# A helical minibinder against a Streptomyces HNH protein

The target is an HNH endonuclease signature motif containing protein from Streptomyces, possibly a single domain of it.

Target sequence: MSGRTGTAALRRALEDAGRVVACEACLYGAARYTREDDKPVWTGLHIAHVVPVAADGPDDVGNLVILCRPCHESAPNTTSPDAFFSWLERRQASGDGPGMTGLRLLAEFLGDPQSLETFSHLPPEAVEDIARQAVREAGASLRPTVHFGQGGWNYETTRAVMAEAIRRAQARAAAPTASPAIAQESP

Starting binder: SEEEEEELRRMFQRMKRFFRGELDEMFEELEKRYSPEAIKQQKIFMYAAADEAVDLHAEDVRERLRR

In silico complex, binder last:
């Protein structure tokens, strides 16, 4: 009982096992791998035991899951690995948690009636191309990064990227003198 | 690392399915207020933008893990 493997040793074991140091439910922290020092950042991440320590759960990596605090607080407290992994899969699919919050908020942005009419005159394939280009242009322009101590793109970073992408797409669709350099790909 | 690449692939596929589900719910509500023709191009834009945003994020994660 006493003499359980310390936190640093558990982190090392997970790293040595090739685990991505990010919340395994919502990907909180994944973008921290963009740091120049190439070191995993454990800030905001917990090591959860699938079978709890109180029930003599082992410290091997098969019984450990990396979770951010909100996902960890939502995890079931049982001795059943099946219950834990079923919850984990459902959480990954539902996208709850800090790593997925940005995508949910983007979906809410698009209830704006003015944005609904922006593309009504364009063929579907042109709309798809505009969308992809706008997202990549917004990413290149804003250079979103993760601040020290943050787990991934936070809500405001994601919101800024998508708001900029929408603004760029709207401006492109509204420009009546747009350059004919937009190539039409014909079948 | 083939197992790591497959695990990342599945994670980002799950993110795309999640985002598509959120958009499905949002457009289900909008379709109560607007005709399908009025929102068709906006739906196309949003599904494409969401997929591209996930792909952009995935490219950043993979690039950093390979360093």
């Amino acid at each position: 009982m006493s003499g359980r493997t310390g936190t640093a040793a558990l982190r090392r074991a997970l790293e040595d096992a090739g685990r991505v140091v990010a919340c395994e439910a919502c990907l909180y922290g994944a973008a921290r791998y963009t740091r120049e020092d190439d070191k995993p950042v454990w800030t905001g991440l917990h090591i959860a035991h699938v079978v709890p320590v109180a029930a003599d759960g082992p410290d091997d990596v098969g019984n450990l899951v990396i979770l951010c605090r909100p996902c960890h607080e939502s995890a079931p407290n049982t001795t059943s690995p099946d219950a834990f992994f079923s919850w984990l899969e459902r959480r990954q699919a539902s996208g709850d948690g800090p790593g997925m919050t940005g995508l949910r908020l983007l979906a809410e942005f698009l209830g704006d009636p003015q944005s609904l009419e922006t593309f009504s005159h364009l063929p579907p394939e042109a709309v798809e191309d505009i969308a992809r280009q706008a997202v990549r242009e917004a990413g290149a322009s804003l250079r979103p990064t993760v601040h020290f101590g943050q787990g991934g793109w936070n809500y405001e970073t994601t919101r800024a990227v998508m708001a900029e992408a929408i603004r760029r797409a709207q401006a492109r669709a509204a420009a009546p003198t747009a350059s004919p350099a937009i190539a039409q790909e014909s079948p | 690392s083939e197992e790591e690449e497959e695990e990342l692939r599945r994670m980002f596929q799950r993110m795309k399915r999640f985002f598509r589900g959120e958009l499905d719910e949002m457009f289900e509500e909008l379709e109560k207020r607007y005709s399908p023709e009025a929102i068709k191009q906006q739906k196309i834009f949003m599904y494409a933008a969401a997929d591209e945003a996930v792909d952009l994020h995935a490219e950043d994660v993979r690039e950093r893990l390979r360093r």

The site is a largely helical surface running from about L103 to A169 of the target, bordered by loops that include L27 and W153. The binder has 67 residues, arranged as two helices joined by a loop. All structures and binding effects here are computed, so however plausible, they remain predictions.

Each design mutates the reference, meaning the best binder so far, and is compared with it. The starting binder is the first reference.

## Helix 1 and the W153 loop

Problem: Binder M26 rests on target A107, and binder L56 on target W153. What does M26E+L56H do?

Solution: Predicted binding is much weaker, and the model cannot place the binder reliably. Both mutations put polar groups into hydrophobic contacts, a likely cost, though their separate shares are unknown.

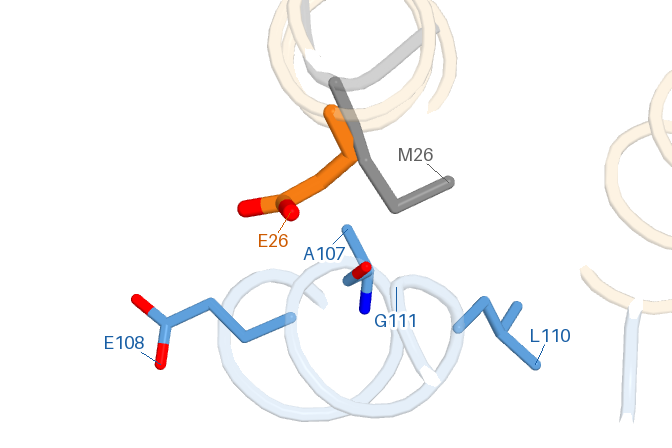
M26E near target A107, E108, L110 and G111, with old side chains gray, new ones orange and target residues blue. Each close-up shows one of several predicted models, with close polar atoms joined by dashes; the text follows the consensus of the predictions, so the two can differ.

Problem: Binder F18 lies against target S94, G95, M100 and R104. How does F18D fare?

Solution: It ranks about the same, so the reference stays. D18 finds no lasting partner, and the binder shifts, bringing its A49 against target M162. The ring seems dispensable in this arrangement.

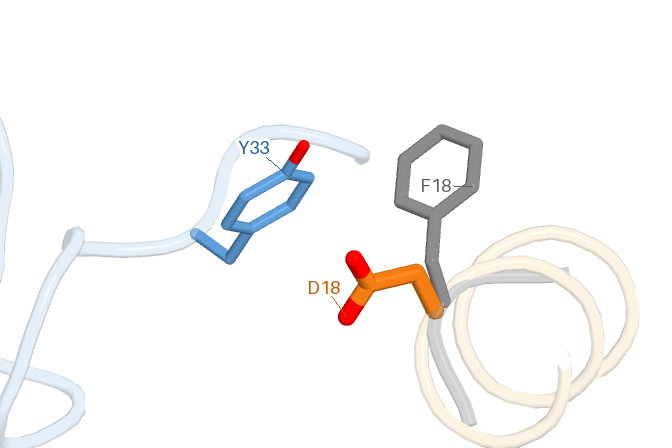
F18D with target Y33.

Problem: Binder F19 touches target L103. What follows from F19A?

Solution: Predicted binding is essentially unchanged, and the mutation is not kept. The binder moves and A19 makes no consistent contact, suggesting that the original packing contributes little.

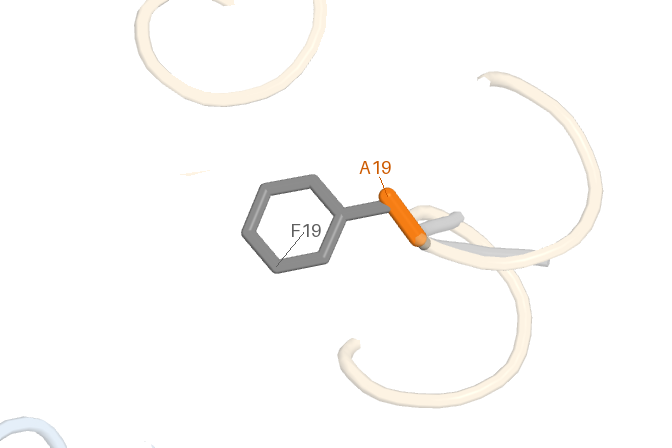
F19A, with no target residue near enough to draw.

## The middle of helix 2

Problem: Binder A48 sits against target E128. What is the effect of A48V?

Solution: It is expected to help, and this design becomes the reference. V48 retains E128 and also reaches target A131 and R132. Its extra methyl groups probably fill space between alanine and the nonpolar stems of the charged side chains.

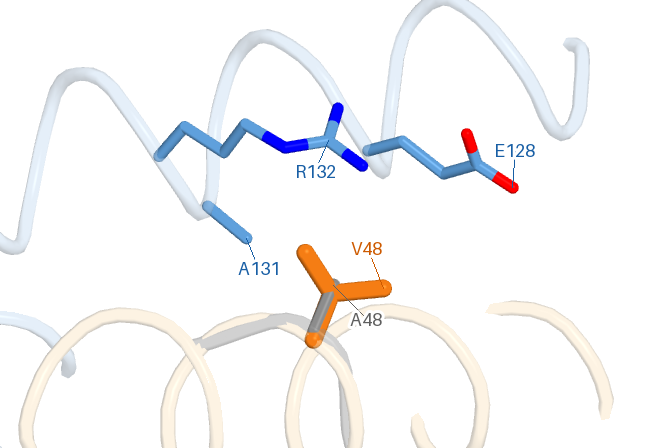
A48V with target E128, A131 and R132.

Problem: In the new reference, binder F18 is modelled against different target residues, V20, A30 and Y155, while binder A50 meets target M162. How does F18I+A50Q compare?

Solution: It ranks far worse. The binder shifts, I18 has no stable contact, and Q50 touches target G102 and hydrogen-bonds to the backbone of P98. Glutamine may fit poorly beside M162, but the lost ring could also be responsible.

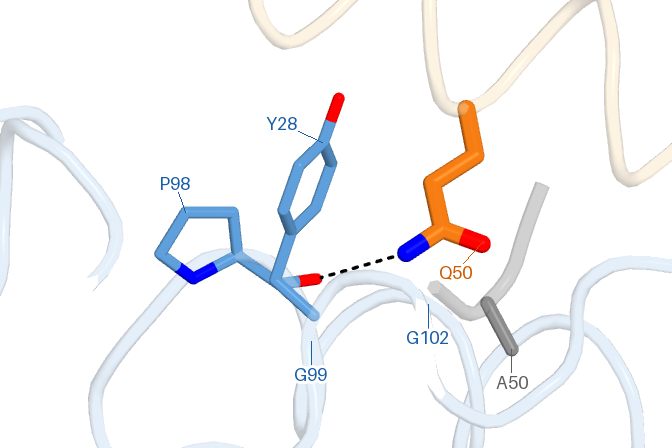
A50Q with target Y28, P98, G99 and G102.

Problem: Binder E52 packs against target R132 and V135 and forms a salt bridge with R136. What happens with E52D?

Solution: The design is predicted to bind much more weakly. D52 preserves the packing but loses the salt bridge. Aspartate has the same charge with one less methylene, so reach appears to matter.

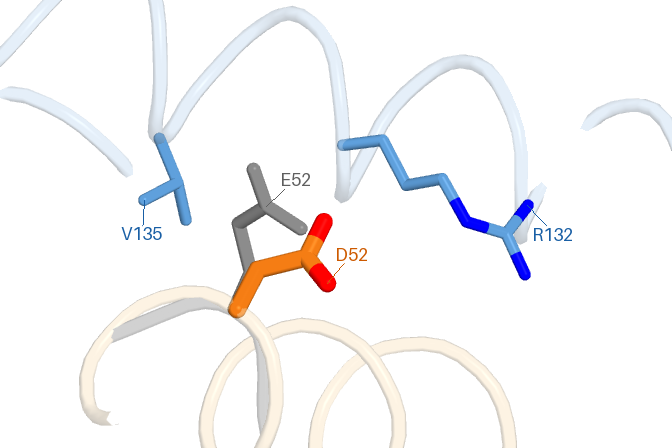
E52D with target R132 and V135.

Problem: Starting from those same contacts of binder E52, what does E52I do?

Solution: It is expected to hurt, though less than aspartate. I52 still meets target R132 and V135 but cannot pair with R136, and the shifted binder also loses its E59 bridge to that arginine. Hydrophobic packing may compensate partly, but both replacements point to the value of glutamate's salt bridge.

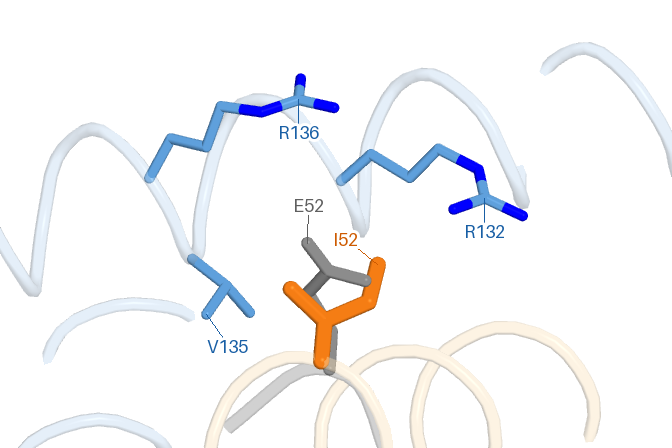
E52I with target R132, V135 and R136.

## Contacts along both helices

Problem: Binder R10 has no regular target partner, while binder D60 hydrogen-bonds to target W153. How does R10M+D60P fare?

Solution: Predicted binding is far weaker. Neither new residue holds a contact, and the binder moves. Proline removes the hydrogen bond and tends to distort helices, making it the likelier cause, although it is not tested alone.

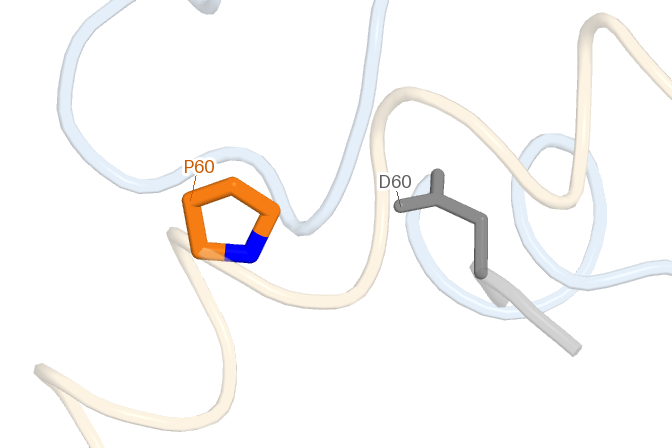
D60P, with no target residue within drawing range.

Problem: Binder F45 sits among target F109, F119, A131, I166 and A169. What comes of F45H?

Solution: By the model, the design is much less likely to bind, and no dependable placement emerges. Histidine is aromatic but smaller and more polar, probably a poor match for this hydrophobic pocket.

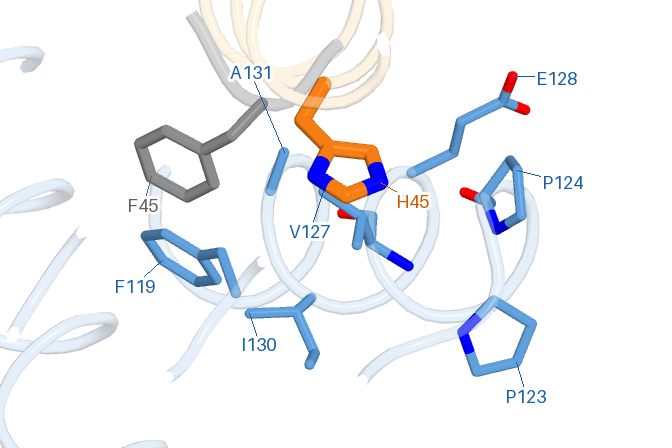
F45H near target F119, V127, I130 and A131.

Problem: Binder I39 contacts target L116, and binder A53 only grazes target V135, W153, T158 and M162. What does I39R+A53V do?

Solution: It ranks far worse, leaving the binder's position uncertain. Arginine brings charge to a leucine contact, and valine may crowd a space that alanine fits. Either could explain the result.

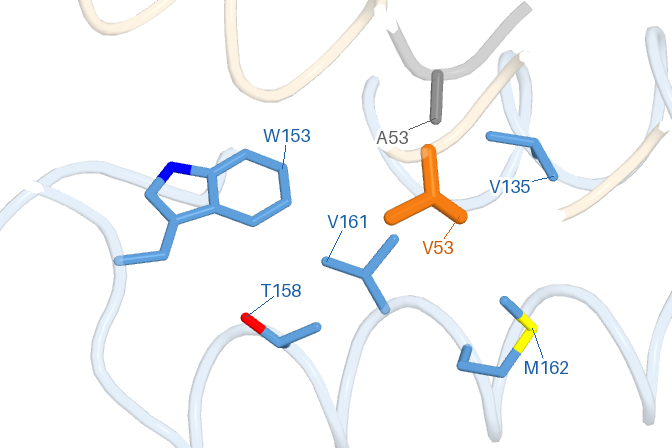
A53V with target V135, W153, T158, V161 and M162.

Problem: Binder Y34, in the loop, touches target L116, and binder L56 lies against target R136 and W153. How does Y34F+L56K compare?

Solution: It is expected to hurt greatly. F34 keeps L116, whereas K56 only brushes W153. Lost packing and a positive charge near R136 make lysine the stronger suspect, but the pair cannot prove it.

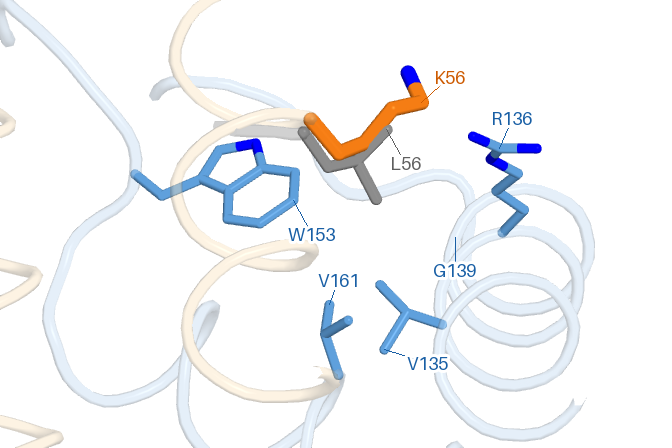
L56K with target V135, R136, G139 and W153.

Problem: Binder R14 forms a salt bridge with target D38. Binder Q41 touches target F119, S120 and V127 and hydrogen-bonds to the backbone of L122. What follows from R14Q+Q41N?

Solution: The design is predicted to bind more tightly and becomes the reference, carrying A48V along. Q14 gives up the bridge and just skims target W42. N41 hydrogen-bonds to the backbones of both F119 and L122, and binder F45 now reaches target A134. The shorter amide may seat helix 2 better, though neither mutation can be credited alone.

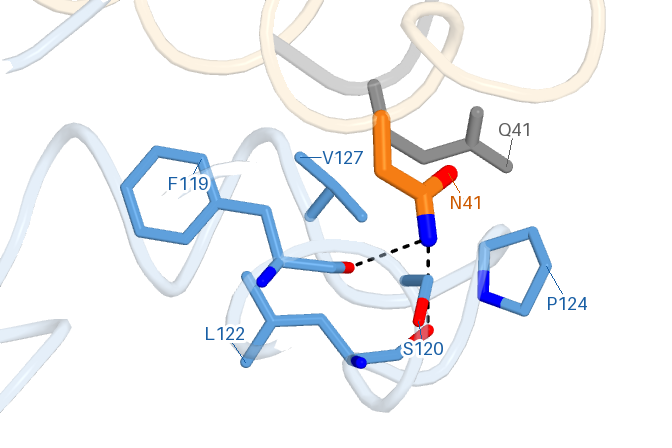
Q41N with target F119, S120, L122, P124 and V127.

Problem: Binder F18 now nestles against target A22, L27 and Y155. What is the effect of F18K?

Solution: Predicted binding is much weaker. K18 merely grazes target Y33, and binder M15 also loses target Y155. Since F18D makes little difference in the starting binder, the ring's value probably depends on helix 1 lying against this hydrophobic patch.

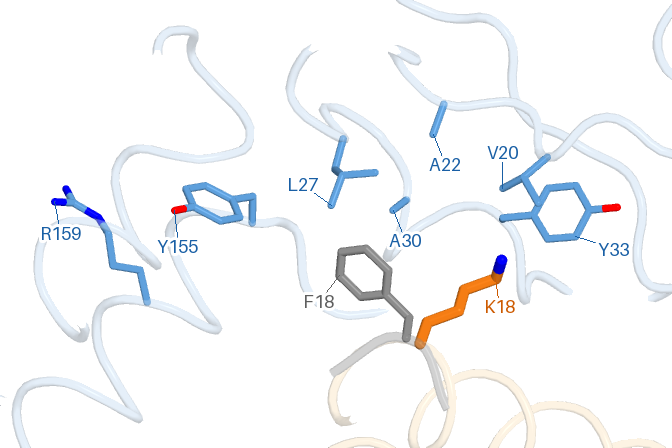
F18K with target A22, L27, Y33 and Y155.

## The L116 patch and the W153 loop

Problem: Binder A38 makes only glancing contact with target L116. How does A38R fare?

Solution: It ranks worse. R38 gains a salt bridge with target E117, while binder F45 loses target A134. An exposed charge pair may be worth less than snug packing in the pocket.

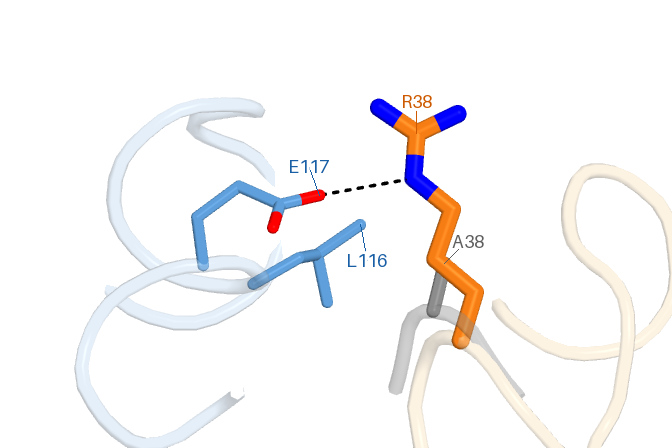
A38R with target L116 and E117.

Problem: Binder I39 rests on target L116. Binder H57 lies against target G152 and W153, hydrogen-bonding to the latter's backbone. What does I39V+H57Q do?

Solution: By the model, it is less likely to bind. V39 leaves L116 and scarcely reaches target L110. Q57 still touches W153 but hydrogen-bonds to target T158 instead. The binder shifts, and reduced packing at either position could be the cause.

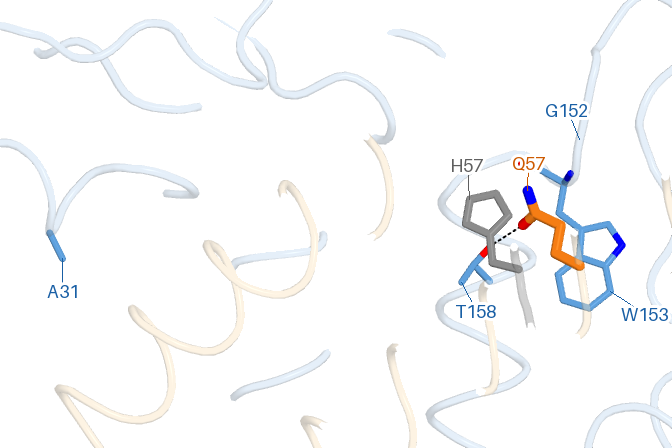
H57Q with target A31, G152, W153 and T158.

Problem: Binder Q42 packs against target L110, L116 and F119 and hydrogen-bonds to S115. What happens with Q42T?

Solution: It is expected to hurt. T42 retains only L116, and as the binder moves, its F45 loses target A134. Threonine is probably too short to span this patch.

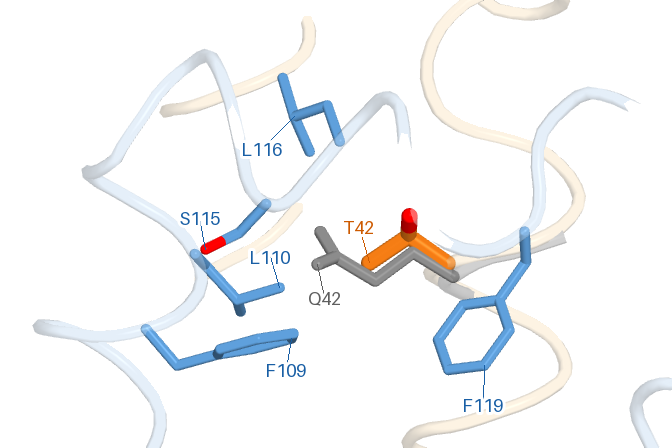
Q42T with target F109, L110, S115, L116 and F119.

Problem: Binder A38 skims target L116, and binder I39 packs against it. How does A38R+I39V compare with the reference?

Solution: It is predicted to bind far more weakly. R38 again pairs with target E117, and V39 stays on L116, but the binder shifts and its Q42 and F45 lose target F119 and A134, respectively. The drop exceeds that of A38R alone, suggesting that isoleucine's extra bulk matters in this setting.

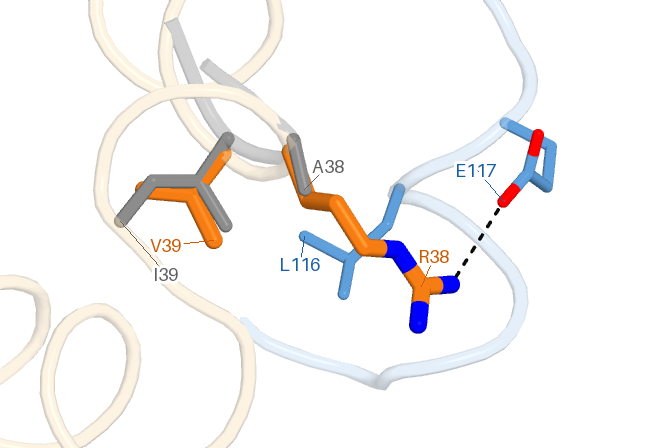
A38R+I39V with target L116 and E117.

Problem: Binder Q42 spans target L110, S115, L116 and F119, while binder H57 meets target G152 and W153. What comes of Q42T+H57Q?

Solution: Predicted binding is weaker, as with Q42T alone. T42 touches L110 and hydrogen-bonds to the L116 backbone but misses S115 and F119. Q57 keeps the backbone bond to W153, while helix 1 slips off target Y155. The shorter residue at 42 may account for the loss, leaving the effect of H57Q unclear.

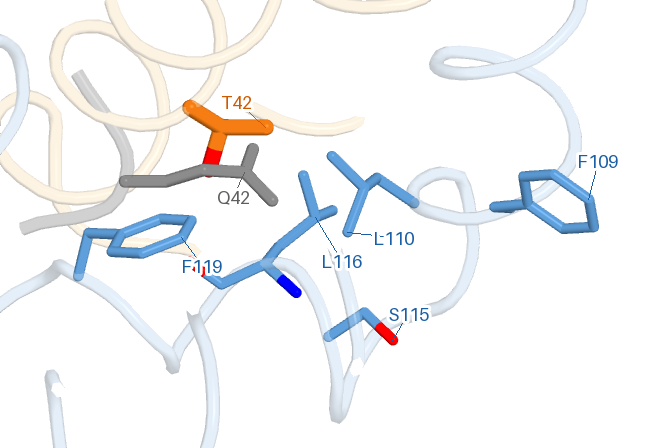
Q42T with target F109, L110, S115, L116 and F119.

## The whole interface

The best design carries R14Q+Q41N+A48V. It ranks far better than the starting binder, and its interface is predicted with confidence.

Final binder: SEEEEEELRRMFQQMKRFFRGELDEMFEELEKRYSPEAIKNQKIFMYVAADEAVDLHAEDVRERLRR

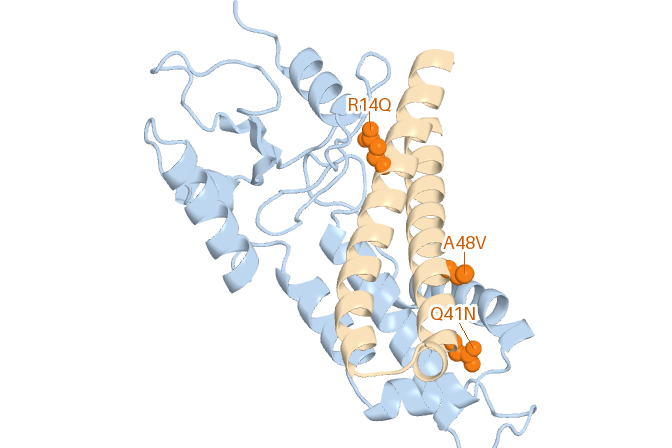
The final complex, with the target pale blue, the binder pale orange and side chains that differ from the start as orange spheres.

The predictions favor a hydrophobic core centered on helix 2. Binder position 45 wants a large nonpolar ring in the pocket around target F119, A131 and I166, and position 48 prefers valine to alanine beside target A131. With helix 1 lying against target L27 and Y155, binder position 18 also favors phenylalanine. Paired mutations suggest, less firmly, keeping binder M26, I39 and L56 hydrophobic and A50 and A53 small.

Polar contacts appear to need the appropriate length. The models favor glutamate at binder position 52 to reach target R136, and glutamine at 42 to reach target S115 and F119. Asparagine at 41 suits the target backbone at F119 and L122, though its benefit is seen only together with R14Q. Binder H57 and D60 supply hydrogen bonds to target W153, but neither is tested alone.

The predictions argue against charged or polar groups in established hydrophobic contacts, shortening binder E52 or Q42, and probably proline within helix 2. They also disfavor arginine at binder position 38, where a new salt bridge comes with weaker predicted binding.